Biochemist: This site on the protein-export protein SecB mixes hydrophobic side chains with charged groups and exposed backbone. How does a binder cover the greasy parts while satisfying the polar ones?

The target sequence is MSEENQVAQEEQAQPVFAVQKLYVTDISLESPNAPNSFMEQGEPEFNIQFRNQARSFDNGFFEASLTVTATAKVEDRTVFLVEVTQAGLFQIENVPETELDPLLGIGCPSILFPYLREAVSDLTTRAGFPPLVLQPINFEAIYIQQRQQAAAQQANEQTTH

The starting minibinder is EEYYEEVMIIIRILRAATEAQELLAQTDDEELRAALEAEIERLFEAEDEQHREMRRRHPARRQ

Predicted complex (target, then binder):
Amino acid sequence: MSEENQVAQEEQAQPVFAVQKLYVTDISLESPNAPNSFMEQGEPEFNIQFRNQARSFDNGFFEASLTVTATAKVEDRTVFLVEVTQAGLFQIENVPETELDPLLGIGCPSILFPYLREAVSDLTTRAGFPPLVLQPINFEAIYIQQRQQAAAQQANEQTTH
Amino acid sequence: EEYYEEVMIIIRILRAATEAQELLAQTDDEELRAALEAEIERLFEAEDEQHREMRRRHPARRQ
């Protein structure tokens, strides 16, 4: 006598998102007008740009990186130029197909950002300036913008006469 | 793993913040705008707390 054993159900391996390693791949600072920059009376204006990238490194393993370029100026004089790339090796396995892109495009940068912020703050402090503390970033908004740009690029490529 | 669930929570928080920001851009109602601004602030504070929680719960990394 056997009941219908539905103990065997559709087995899905558990989702994995693991940070295997965090590392800086690029770090630079220029202070081209020191020591005069330390005498400047105006408030600096900042130009801060971010880019993130991800690439498949191995099956289930991805390198994601977040780069910031920050330029500080008083009027037309450069106070500093800083660039930092914070990277991580991530294991992402057994996730729904629809989740991989958001995990790489939103999740990974969100994890990398605090480390990038700390690196920028430390670097500007070491250069003799008040620390530059990066403001919070909504990586979902950046992700949406990137997808919209990719869609526009594909539409242009398909526009033929 | 716990990082998977925590990262998905972060993504959902950021999506909610983006939706509130889009609605804020579309409304002139003073009371709705104030409520949306307060909600956006709370959502970013929740994201920051989630990051702190993840770092606190990373026990073996310190070795």

Structural biologist: We can compare mutants with the template, the best design so far. Mutations are in the binder, and I label target residues as SecB's. Every structure, gain, loss and tie here is computed, not measured.

Biochemist: Any binding penalty from p.Ile11Val?

Structural biologist: Yes, a large predicted penalty. Ile11, in helix 1, nestles against SecB's Pro102, Leu103, Ile106 and Gly107. Valine reaches only Ile106, probably leaving this hydrophobic patch underfilled.

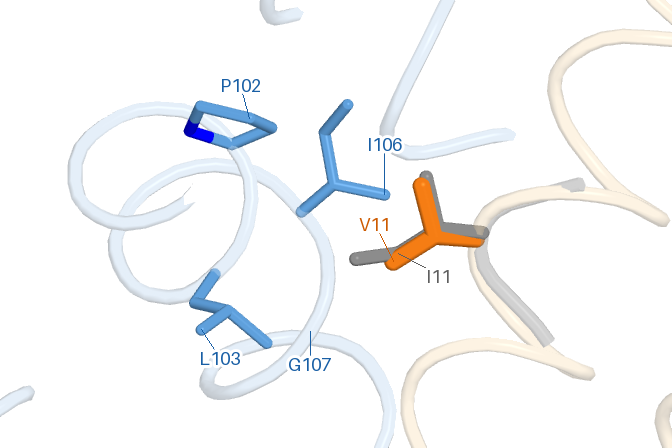
The p.Ile11Val site, with the old side chain gray, the new one orange, and SecB's Pro102, Leu103, Ile106 and Gly107 blue. Throughout, dashed lines are the polar contacts of just the one model drawn; the description keeps to bonds found in a majority of the models.

Biochemist: Does p.Glu1Asp/p.Arg15Leu loosen the hold on SecB?

Structural biologist: Yes, the modelled hold is far weaker, with no reliable placement. Glu1 only grazes the target, whereas Arg15 forms a salt bridge with SecB's Glu140. I suspect the leucine, but the mutations aren't separated.

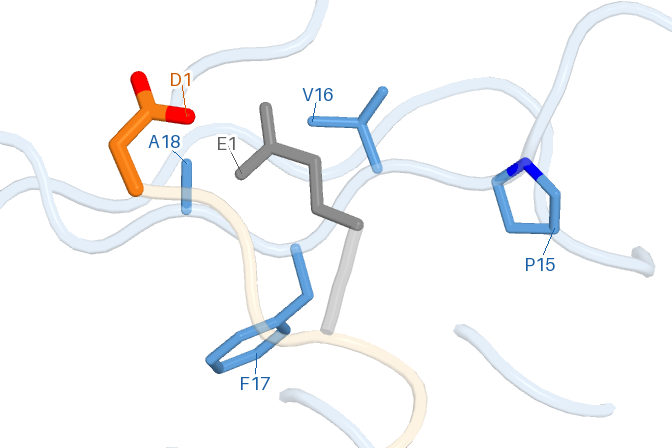
The p.Glu1Asp mutation overlaid on the template's pose, near SecB's Phe17 and Ala18.

Biochemist: Is p.Tyr4Asn a better binder than the template?

Structural biologist: No, it's predicted to be far poorer. Tyr4, in helix 1, lies against SecB's Pro15, Phe17 and Val95 and hydrogen-bonds to its Glu99. The mutant has no convincing pose, plausibly because small, polar asparagine cannot replace the ring.

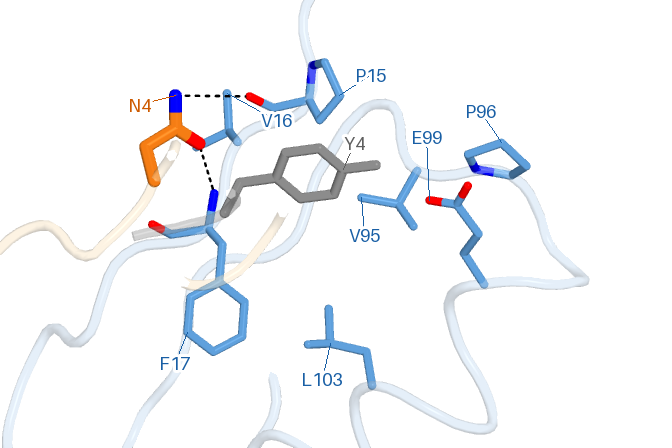
The p.Tyr4Asn site among SecB's Pro15, Phe17, Val95 and Glu99.

Biochemist: Is binding better after p.Tyr4Arg/p.Phe44Ser, or not?

Structural biologist: It's computed to be much worse, and the pose is uncertain. This removes both the Tyr4 ring and that of Phe44, which meets SecB's Asn138 from helix 2. Either loss could matter.

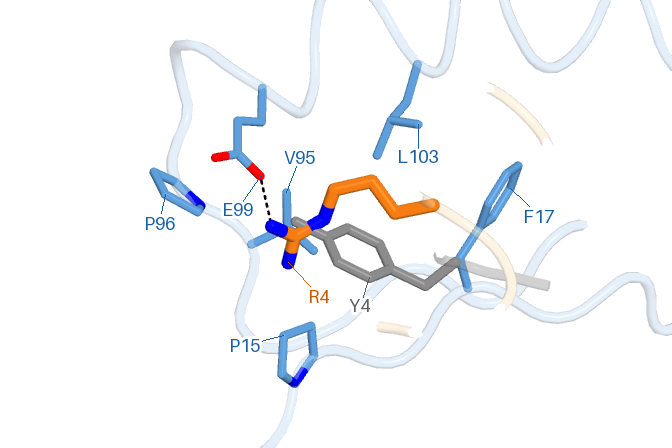
The p.Tyr4Arg site among SecB's Pro15, Phe17, Val95 and Glu99.

Biochemist: Does p.Glu2Asn carry a penalty?

Structural biologist: None; it's a predicted bonus, and this becomes the template. Glu2, in the N-terminal loop, has no stable partner. Asparagine touches SecB's Val16 and hydrogen-bonds to the backbone of its Pro15 and Phe17, so the amide seems to fasten the loop to that strand.

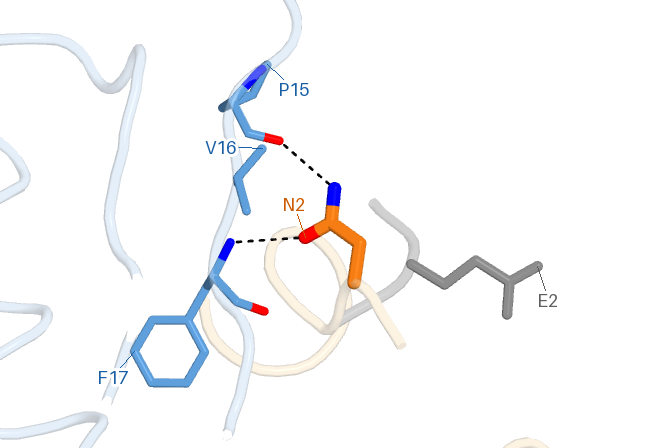
The p.Glu2Asn site by SecB's Pro15, Val16 and Phe17, with the old binder overlaid on the new pose.

Biochemist: Does p.Ile10Tyr/p.Gln21Lys reduce the hold?

Structural biologist: Yes, the expected hold is reduced. In helix 1, Tyr10 makes fuller contact with SecB's Ser110, while Lys21 loses glutamine's light touch on its Asn138. The binder's Ile11, Phe44 and His51 also lose some packing, and neither mutation can be singled out.

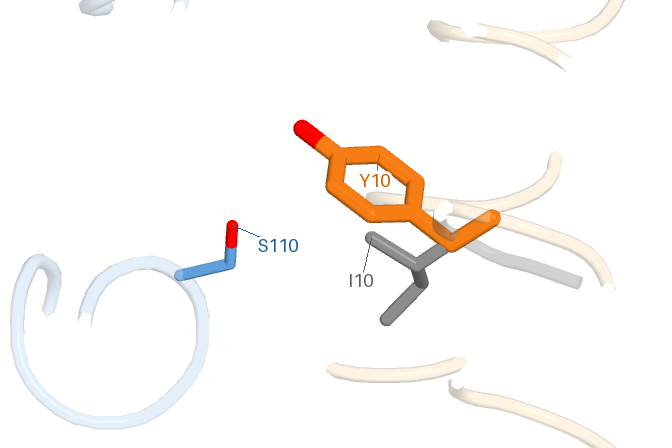
The p.Ile10Tyr site beside SecB's Ser110.

Biochemist: Does p.Arg15Lys outdo the template?

Structural biologist: No, they're predicted to be on par. Lysine still rests against SecB's Glu140 without the salt bridge, suggesting that the bridge is dispensable when a long, positive side chain remains.

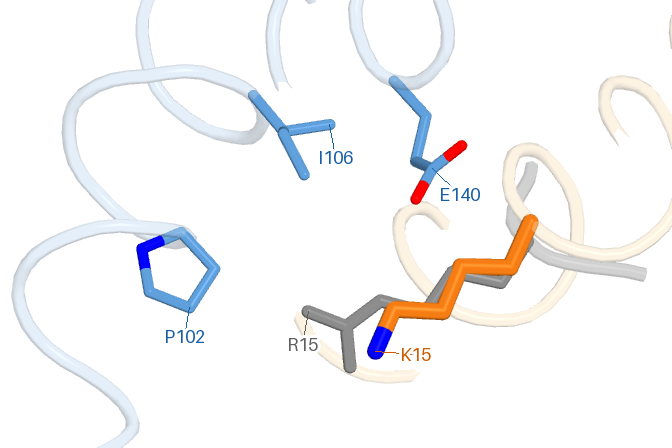
The p.Arg15Lys site with SecB's Pro102, Ile106 and Glu140.

Biochemist: Is binding better after p.Ile11Met?

Structural biologist: Better, yes, as modelled, and it's carried forward. Methionine meets the same SecB residues as isoleucine. Elsewhere, Thr18 gains a hydrogen bond to SecB's Glu140 and Phe44 reaches its Pro136 and Ile137, though Met8 leaves its Leu103. A longer, flexible chain may let the helices settle better.

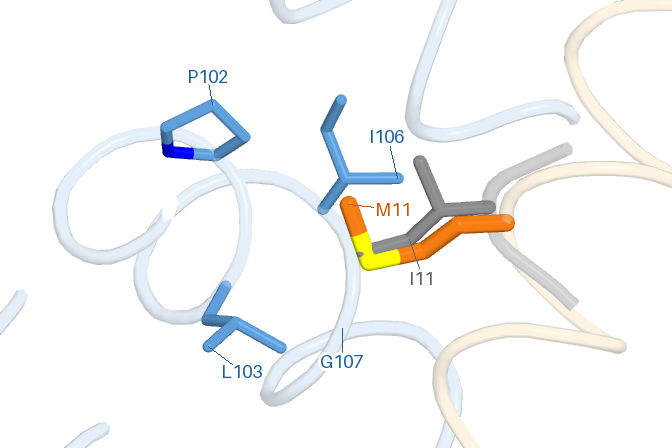
The p.Ile11Met site against SecB's Pro102, Leu103, Ile106 and Gly107.

Biochemist: Any penalty from p.Tyr3Met?

Structural biologist: None predicted, and no bonus either, so the template stays. Both loop residues touch SecB's Val19 and form a backbone-to-backbone hydrogen bond with its Phe17, which needs no particular side chain.

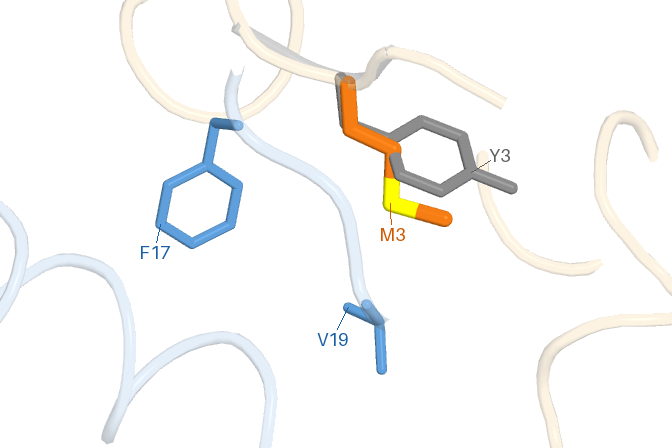
The p.Tyr3Met site beside SecB's Phe17 and Val19.

Biochemist: Does p.Arg61Leu weaken the hold?

Structural biologist: No, the computed hold is about the same. Arg61, in the C-terminal loop, makes no lasting contact. Leucine meets SecB's Val19 and makes a backbone hydrogen bond to its Tyr115, but Phe44 slips off its Ile137, perhaps offsetting that.

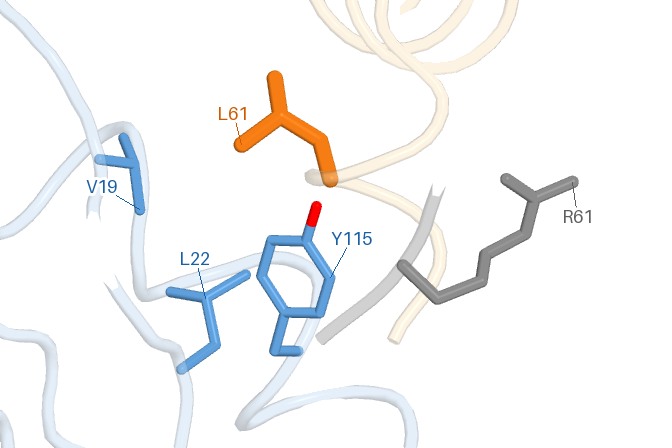
The p.Arg61Leu site near SecB's Val19, Leu22 and Tyr115, with the old binder overlaid on the new pose.

Biochemist: Is p.Tyr3Met/p.Arg61Leu a better binder than the template?

Structural biologist: Yes, it's the better binder by prediction, and the new template. Leu61 makes those same contacts, Met3 now also presses against SecB's Phe17, and Phe44 keeps its packing. Neither mutation helps alone; since both residues touch SecB's Val19, they may fit best together.

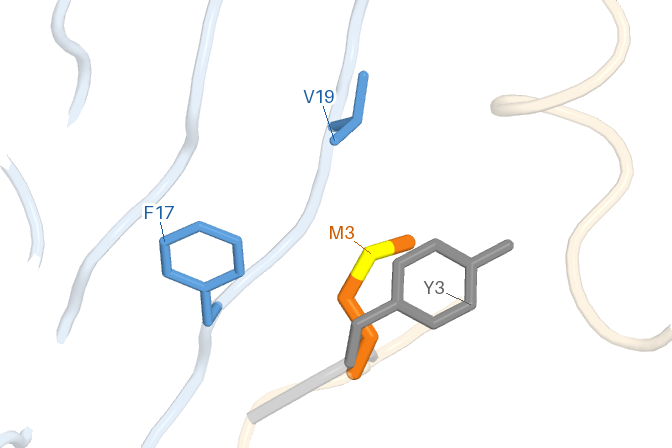
The p.Tyr3Met site in the double mutant, with SecB's Phe17 and Val19.

Biochemist: Does binding improve with p.Val7Ile/p.Glu47Met, or not?

Structural biologist: No, predicted binding is essentially unchanged. Ile7 keeps valine's contacts with SecB's Phe17, Leu103 and Gly107 and adds its Ile111, while position 47 in helix 2 stays peripheral. The binder's Met11 and His51 lose some packing, possibly cancelling any gain.

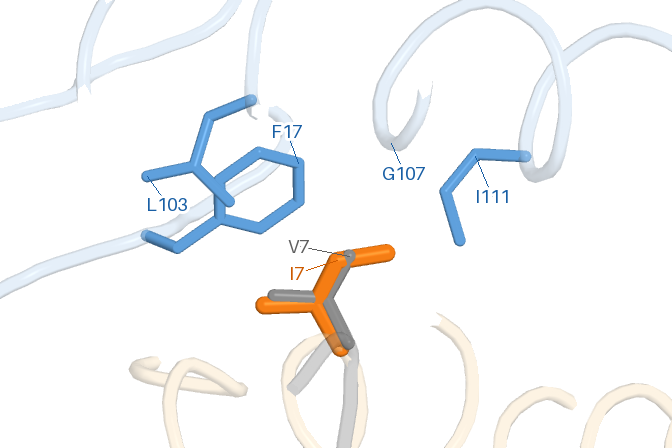
The p.Val7Ile site among SecB's Phe17, Leu103, Gly107 and Ile111.

Biochemist: Is there a cost to p.Arg55Glu?

Structural biologist: No predicted cost, and no benefit. Arg55, in helix 2, leans on SecB's Tyr115 and hydrogen-bonds to it, whereas glutamate hardly reaches it. That interaction apparently contributes little.

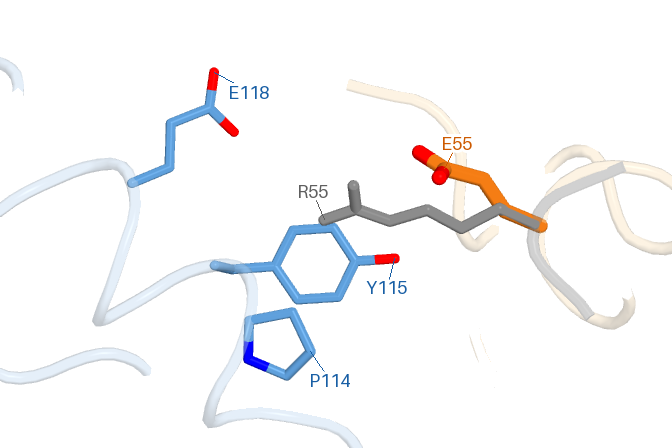
The p.Arg55Glu site near SecB's Pro114, Tyr115 and Glu118.

Biochemist: Does p.Glu1Arg loosen the grip?

Structural biologist: No, the modelled grip is unaffected. Either terminal residue only skims SecB's Phe17 and Ala18, which may be why reversing the charge matters so little.

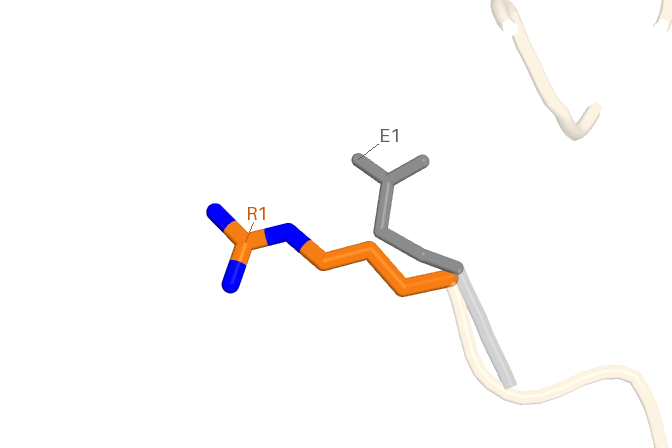
The p.Glu1Arg site, with no SecB residue close enough to draw.

Biochemist: Does p.Ala17Ile bind better than the template?

Structural biologist: No, they're computed to be level. Isoleucine, in helix 1, rests on SecB's Asn138, which alanine merely brushes, but a hydrocarbon probably gains little against a polar amide.

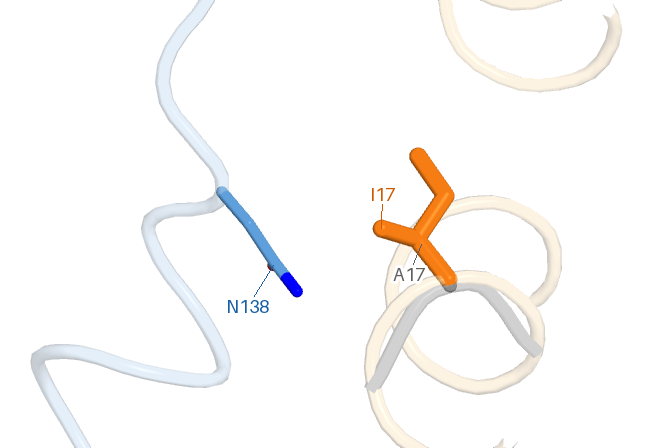
The p.Ala17Ile site beside SecB's Asn138.

Biochemist: Is binding better after p.Val7Met/p.Asp28Thr?

Structural biologist: No, it's predicted to be worse. Position 7 trades SecB's Leu103 for its Ile111, and the binder's Met11, His51 and Arg55 lose some packing. Loop position 28 has no steady partner either way, so crowding by Met7 is plausible, though not isolated.

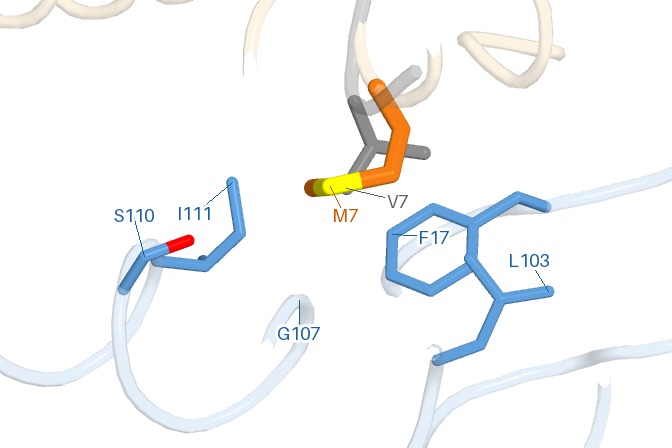
The p.Val7Met site among SecB's Phe17, Leu103, Gly107 and Ile111.

Biochemist: Any penalty from p.Arg15Ala/p.Ala17Pro?

Structural biologist: Yes, a heavy one in the prediction. Ala15 loses the salt bridge to SecB's Glu140, and the binder shifts, pulling Leu14 off SecB's Asn138 and His51 off its Ile111. Proline may also distort helix 1, so either mutation could be responsible.

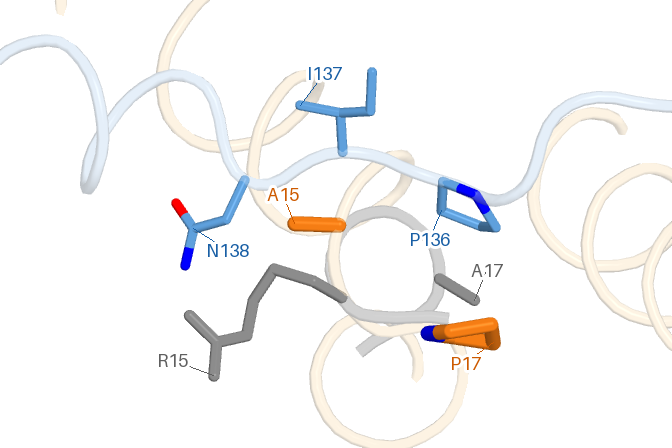
The p.Arg15Ala/p.Ala17Pro sites near SecB's Pro136, Ile137 and Asn138, with the old binder overlaid on the new pose.

Biochemist: Which design ranks highest overall?

Structural biologist: The one carrying p.Glu2Asn/p.Tyr3Met/p.Ile11Met/p.Arg61Leu. It's predicted to bind far better than the start, with a confidently modelled interface.

Its sequence is ENMYEEVMIIMRILRAATEAQELLAQTDDEELRAALEAEIERLFEAEDEQHREMRRRHPALRQ

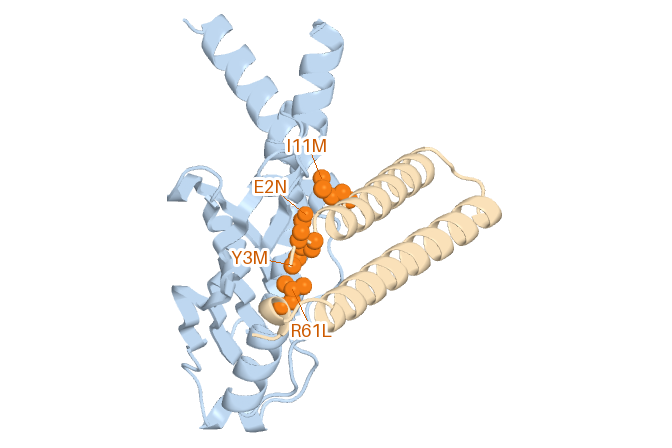
The final complex, with SecB pale blue, the binder pale orange, and side chains that differ from the start as orange spheres.

Biochemist: So what does SecB want from a binder?

Structural biologist: The predictions favor a closely fitted hydrophobic face on helix 1. That means tyrosine at 4, offering a ring and a hydrogen bond; valine or isoleucine at 7; and methionine at 11, covering SecB's patch from Pro102 to Gly107.

Along SecB's strand, they favor asparagine at binder position 2 for backbone hydrogen bonds, and methionine at 3 paired with leucine at 61 around SecB's Val19. Position 15 suits arginine or lysine, facing SecB's Glu140. The binder's Leu14, Thr18, Gln21 and Phe44 surround SecB's Asn138, while His51 and Met54 cover its Ile111, though no mutant isolates their contributions.

The predictions argue against shrinking position 11 or removing the ring at 4. Less certainly, since the evidence comes from double mutants, they disfavor an uncharged residue at 15, methionine at 7, proline within helix 1, and tyrosine at 10 combined with lysine at 21. An added contact alone is no guarantee of better predicted binding.